# A nanobody on the sheet face of ribosomal protein bS6

The nanobody covered a largely hydrophobic sheet on small ribosomal subunit protein bS6 from Alphaproteobacteria, along with its charged edges, adjoining loops and a short helix. All structures and binding effects described here came from computation, not from experiment.

Target: MPLYESVIICRQDITKNQLDNIISEFKNLIENENGKILTEEYWGLKNLAYEISKNKKAHYSFIVLETLPEKIDEYERKLRLHEDIIRFMTVRIKSFDGKQSIMIDSNNNEVN

Starting binder: EVQLVESGGGLVQAGGSLRLSCVASGITGDPSLQAWYRQPPGNERDWVATIYYDIPMYADSVKGRFTVSRDNAKNTLYLQMNSLEPEDTATYYCWDYRNQIWGQGTLVTVSS

A model of the two together, with the target as the first chain:
């Protein structure tokens, strides 16, 4: 089954609990169709390059998932309709080595 | 072997501009995520900016002044730094998620 990276960008005014519920909804959508979630990362509340729908910041979530290409169309359709999601990107990748990113919070400063 | 080499650092007066480059060699395929960090003298390495495909992210301290971009044909990550301040003085490093590697850094000195 193909692998995908999925970035979900949510409006700044939601709480972390609301974000967790949104992310769980989309993870369940994949898992209920016999897909797999390989990793999930929260990158934090980050500045946008420009204002989107009156947001100057947004919540960034990153997911690596495994599913069939035809299931991605429905996944993206539901992402597009969600009122709290202001941007998303889904990219097919060739492989995933299981390593986490160092994105953006204190975890990204492991260089000594 | 994969290597990252930063360049473009130097001495610049406050209010000036510099463009940093990070050239990647030995990388195959598209990078998903690459980032700029900086280490001010005597301090820890701090996050500056990240680009995920075409989605940039910025630290609060550089938003509106710095622009991260990438040219995949040249395997080069860029940081355009405008309106430089003495507090931007640091060694600037690039980082690549897929290979989990850092460059060796390029020194930026901003004089008042």
């Amino acid at each position: 089954m193909p692998l995908y990276e999925s970035v979900i960008i949510c409006r700044q005014d939601i709480t972390k609990n609301q974000l967790d519920n949104i992310i769980s909804e989309f993870k369940n959508l994949i898992e209920n169709e016999n897909g797999k979630i390989l990793t999930e990362e929260y990158w934090g509340l980050k500045n946008l390059a420009y204002e989107i729908s009156k947001n100057k910041k947004a919540h960034y979530s990153f997911i690596v998932l495994e599913t069939l290409p035809e299931k991605i169309d429905e996944y993206e359709r539901k992402l597009r309709l969600h009122e709290d999601i202001i941007r998303f990107m889904t990219v097919r990748i060739k492989s995933f080595d299981g390593k986490q990113s160092i994105m953006i919070d204190s975890n990204n400063n492991e260089v000594n | 072997e994969v290597q990252l080499v930063e360049s473009g650092g130097g001495l610049v007066q406050a209010g000036g501009s510099l463009r940093l480059s990070c050239v990647a060699s030995g990388i195959t395929g598209d990078p998903s995520l690459q980032a700029w960090y900086r280490q001010p003298p005597g301090n820890e390495r701090d996050w500056v900016a990240t680009i995920y495909y075409d989605i940039p992210m910025y630290a609060d301290s550089v938003k509106g002044r710095f622009t991260v971009s990438r040219d995949n044909a040249k395997n080069t990550l860029y940081l355009q730094m405008n309106s430089l301040e003495p507090e931007d003085t640091a060694t600037y490093y690039c980082w690549d998620y897929r290979n989990q590697i850092w460059g060796q850094g390029t020194l930026v000195t901003v004089s008042s």

Residues are numbered sequentially along each chain, not by an antibody scheme. Every swap was made in the binder, and each trial was compared with the template, the best design up to that point.

## The binding loops across the sheet

Trial 1 combined L33G and Y97H. Binder L33 had rested on target W43 and M103, while binder Y97 touched target S101 and hydrogen-bonded to the K99 backbone. Computed binding went down. The variant could not be placed reliably, so neither swap could be singled out.

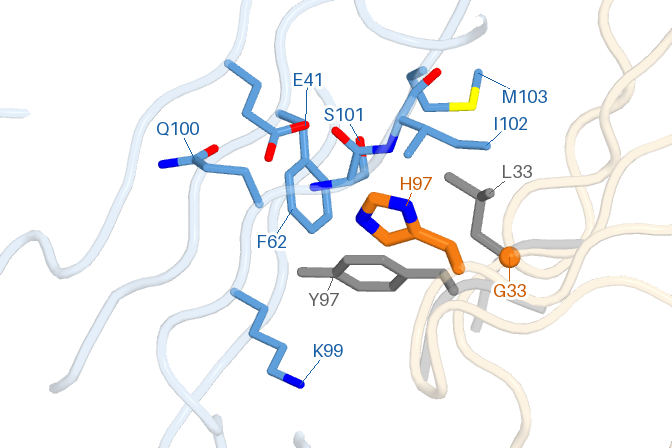
L33G and Y97H overlaid on the template's pose near target K99, S101 and M103, with old side chains gray, new ones orange and target residues blue. Only one of the repeated predictions is pictured each time, with dashes for its possible hydrogen bonds; some don't hold up in repeat predictions, and the text doesn't count them.

In trial 2, Y53W replaced a ring lying on target M89 and V91, and Y58D changed a residue whose backbone bonded to target N47. The pair was predicted to be harmful. No dependable pose emerged, though tryptophan may have been too bulky for that patch.

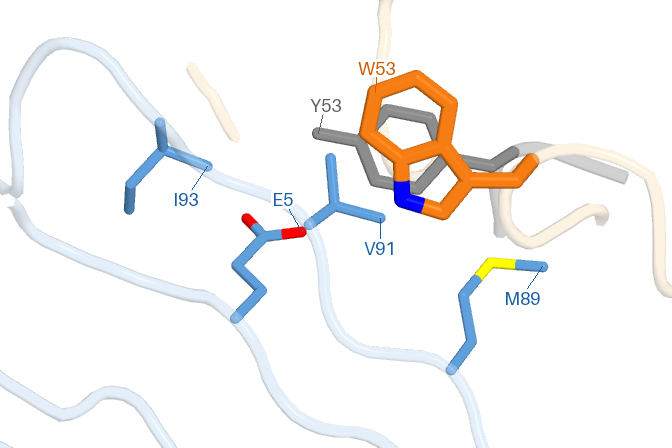
Y53W beside target M89, V91 and I93.

Trial 3 paired D30E, at a position without lasting target contact, with P56L, where proline had leaned on target A49. Predicted binding was greatly improved, and both swaps entered the template. Binder E30 made no lasting contact either, L56 only grazed target N47, A49 and Y60, and binder L33 left target M103. These contacts did not explain the gain.

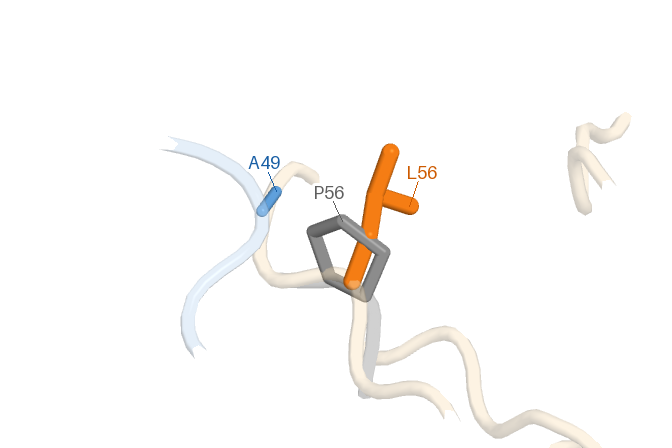
P56L next to target A49.

Trial 4 brought M57F and Y58L. The methionine had lain against target W43 and Y60, and the tyrosine's backbone had bonded to target N47. Computed binding went down sharply. Binder F57 kept both partners and added target K46, but the N47 bond disappeared, as did the bond from binder Y97 to target K99. A rigid ring may have displaced the neighbouring backbone, although Y58L could equally have been responsible.

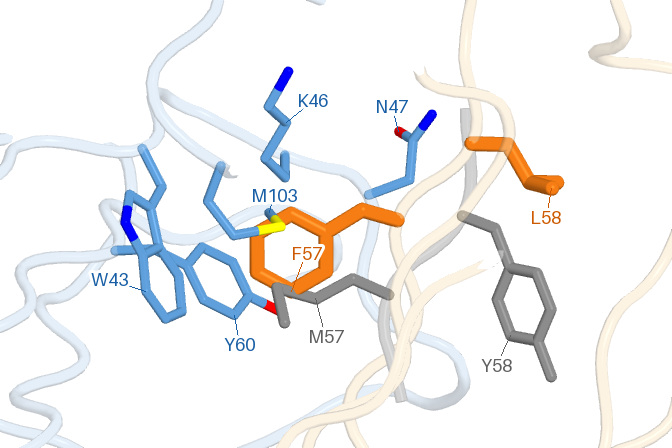
M57F and Y58L among target W43, K46, N47 and Y60.

Trial 5 made S32L, where serine had brushed target E5, and Y97F, where tyrosine had touched target F62 and S101 and bonded to the K99 backbone. Predicted binding was greatly reduced, with no trustworthy pose. Phenylalanine lacks the hydroxyl that probably made that bond, but crowding by leucine was also possible.

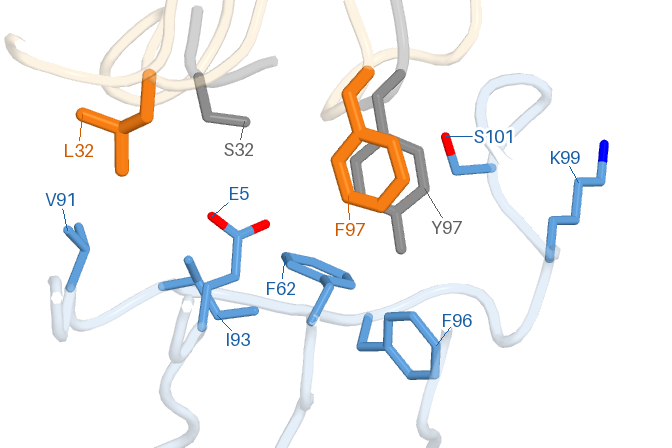
S32L and Y97F near target E5, F62, K99 and S101.

Trial 6 joined P31L, at a position with no stable contact, to M57I, over target W43 and Y60. Computed binding went up, and both swaps were carried forward. Binder L31 found no steady partner, while I57 retained the methionine's partners and added target K46. A compact, branched side chain may have suited this aromatic patch, though F57 had also reached that lysine and P31L might have acted through loop shape.

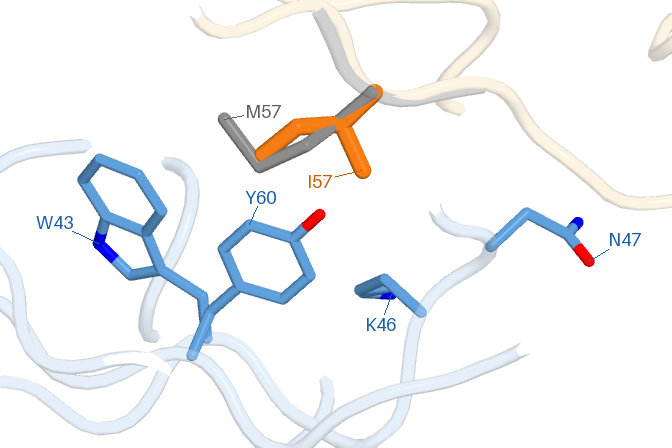
M57I against target W43, K46 and Y60.

## Around target R87, M89 and the N47 loop

Trial 7 introduced D54T and Y97V. The aspartate had formed a salt bridge with target R87, and the tyrosine had spanned target F62, Q100 and S101 while bonding to K99. Together they were predicted to be very harmful. Binder T54 merely skimmed target M89, and binder V97 skimmed target Q100 and S101. Binder I55 gained target Y60, but binder Y37, T50 and W95 lost their packing on target I102, M103 and S101, respectively. Removing two polar anchors apparently loosened the wider interface.

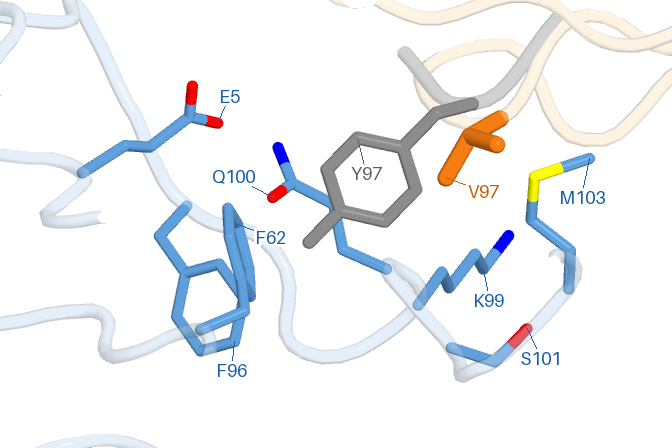
Y97V beside target F62, K99, Q100 and S101.

In trial 8, I55W enlarged a residue seated on target V7 and M89, and Y58D altered the backbone partner of target N47. Predicted binding was reduced. The tryptophan added target I9, R87 and F88, and the aspartate kept the backbone bond while making another to N47. However, binder D54 lost its salt bridge, and binder Y52 and Y97 lost packing on target E5 and Q100, respectively. The new contacts seemingly did not repay those displaced.

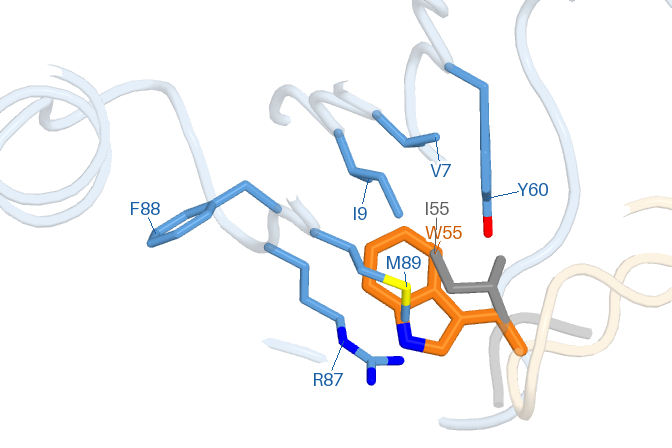
I55W among target V7, I9, R87, F88 and M89.

Trial 9 combined Y53V, over target M89 and V91, with I57H, over target W43, K46 and Y60. Computed binding went down steeply, and the binder's placement was uncertain. A smaller side chain at one site and a more polar one at the other may both have weakened hydrophobic packing.

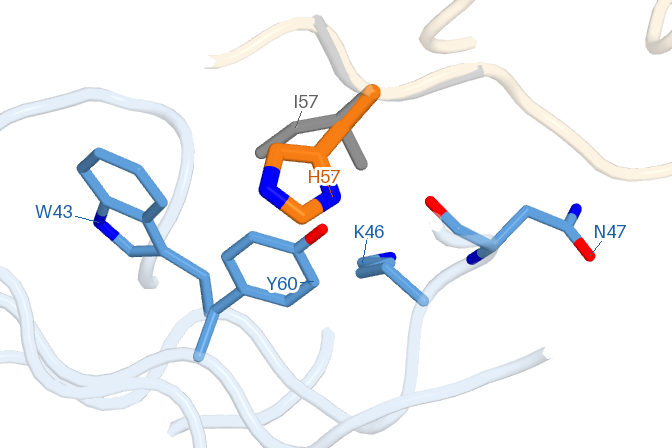
I57H overlaid on the template's pose near target W43, K46 and Y60.

Trial 10 made L56I and A59Y. Both old residues had lightly touched target N47, and the leucine also reached target A49. Predicted binding was much reduced. Binder I56 grazed the same loop, now including target L48, while binder Y59 grazed target N109. Such faint contacts left the large loss unexplained.

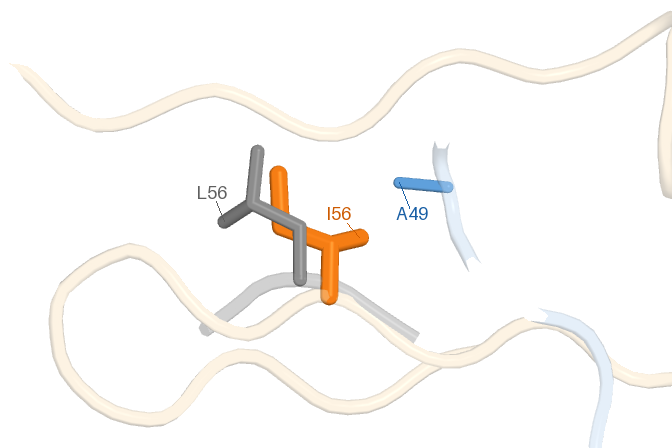
L56I next to target A49.

## Target E5 and the short helix

In trial 11, W95R replaced a ring pressed against target S101 and I102, and R98S removed the salt-bridge partner of target E5. These swaps were predicted to be strongly harmful. No reliable complex was obtained, but losing both hydrophobic cover and a charge pair was a plausible cause.

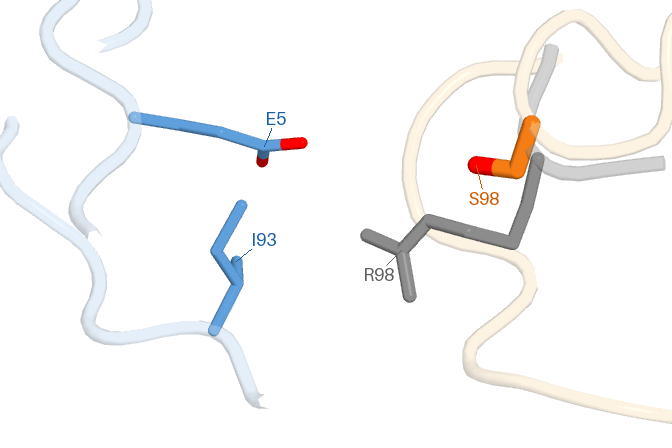
R98S overlaid on the template's pose near target E5 and I93.

Trial 12 introduced T50D, where threonine had met target M103, and L56D, where leucine had brushed target N47 and A49. Computed binding went far down, leaving the pose unresolved. Carboxylates are costly to strip of water, and methionine and alanine would probably have offered little in return.

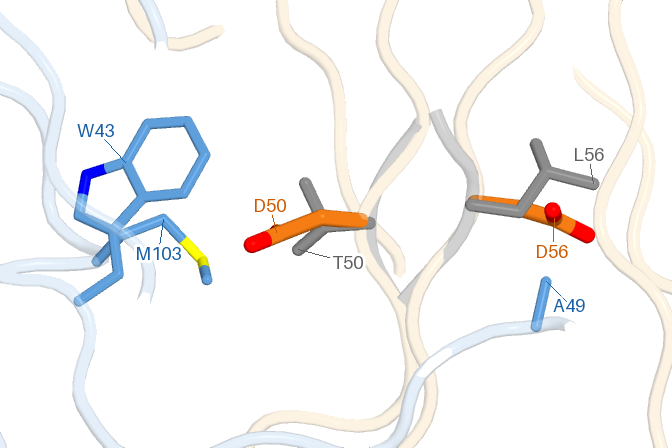
T50D and L56D overlaid on the template's pose near target W43, A49 and M103.

## The tyrosines around target F62

Trial 13 paired Y52L with Y53S. Binder Y52 had covered target E5, V7, F62 and M89 and hydrogen-bonded to E5, while binder Y53 covered target M89 and V91. Predicted binding was severely reduced. With no credible pose to inspect, the likeliest inference was that smaller side chains left the sheet poorly covered.

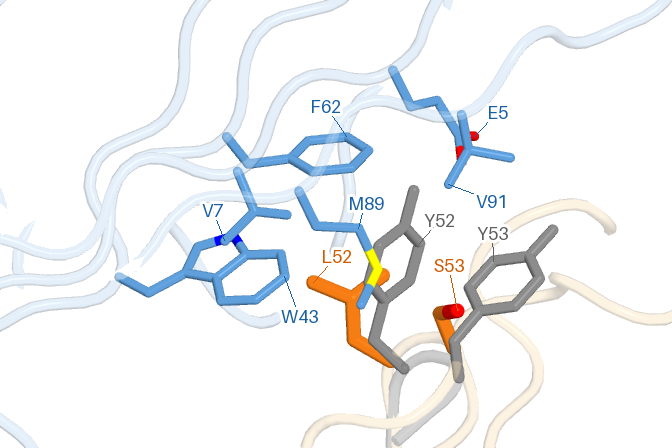
Y52L and Y53S overlaid on the template's pose near target E5, V7, F62, M89 and V91.

Trial 14 combined I57V, on target W43, K46 and Y60, with Y97H, where tyrosine had linked target F62 to the K99–S101 stretch. The combination was predicted to be highly harmful, and its geometry remained uncertain. Both replacements were shorter and may have failed to reach their partners.

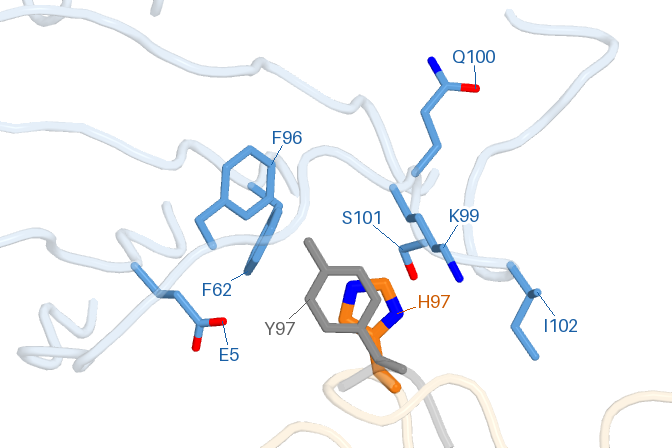
Y97H near target F62, K99, Q100 and S101.

In trial 15, Y52F and D54G changed the residues that had hydrogen-bonded to target E5 and paired with target R87. Computed binding went down heavily, and no clear arrangement was found. Neither replacement could supply the original polar link, and glycine may also have slackened the loop.

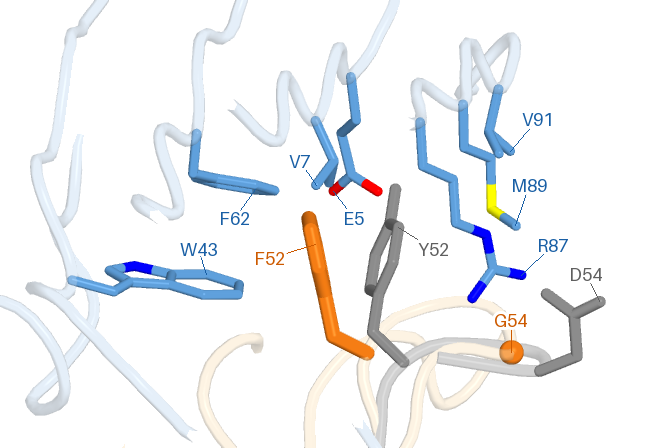
Y52F and D54G overlaid on the template's pose near target E5, F62 and R87.

Trial 16 coupled L33R, where leucine had rested on target W43, with Y52F, at the hydrogen-bond partner of target E5. Predicted binding was greatly reduced, without a dependable pose. The missing hydroxyl was a shared suspect with trial 15, but Y52F was never tested alone, and arginine may have fitted poorly in the leucine's place.

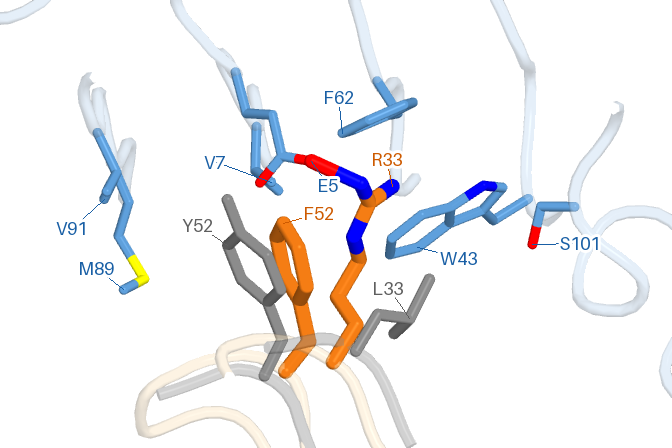
L33R and Y52F near target E5, V7, W43 and F62.

## The interface as a whole

The best design was the template from trial 6, carrying D30E, P31L, P56L and M57I. Its predicted binding was greatly improved over the start, and its interface was modelled with moderate confidence.

Final binder: EVQLVESGGGLVQAGGSLRLSCVASGITGELSLQAWYRQPPGNERDWVATIYYDILIYADSVKGRFTVSRDNAKNTLYLQMNSLEPEDTATYYCWDYRNQIWGQGTLVTVSS

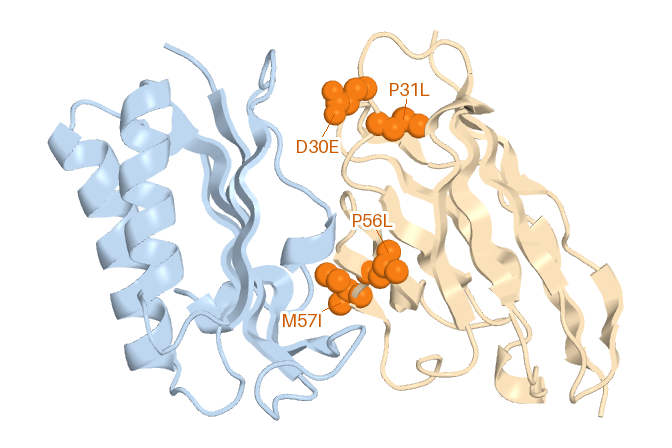
The whole final complex, with the target pale blue, the binder pale orange and side chains differing from the start as orange spheres.

The predictions favored a hydrophobic centre built from the binder's second binding loop, CDR2. Binder Y52 and Y53 covered target V7, F62, M89 and V91, with binder I55 alongside and binder I57 on target W43, K46 and Y60. Leucine was preferred at binder position 56, despite its light contact.

Polar links surrounded this centre: binder Y52 and R98 to target E5, binder D54 to target R87, the binder Y58 backbone to target N47, and binder Y97 to the target K99 backbone. Uncharged binder Y37, T50, W95 and W102 covered target I102 and M103.

Because swaps came in pairs, each single-position preference remained an inference. Within that limit, the predictions favored keeping the tyrosines and salt bridges, and avoiding charge at binder positions 33, 50, 56 and 95, larger rings at 53 and 55, and rings at 57.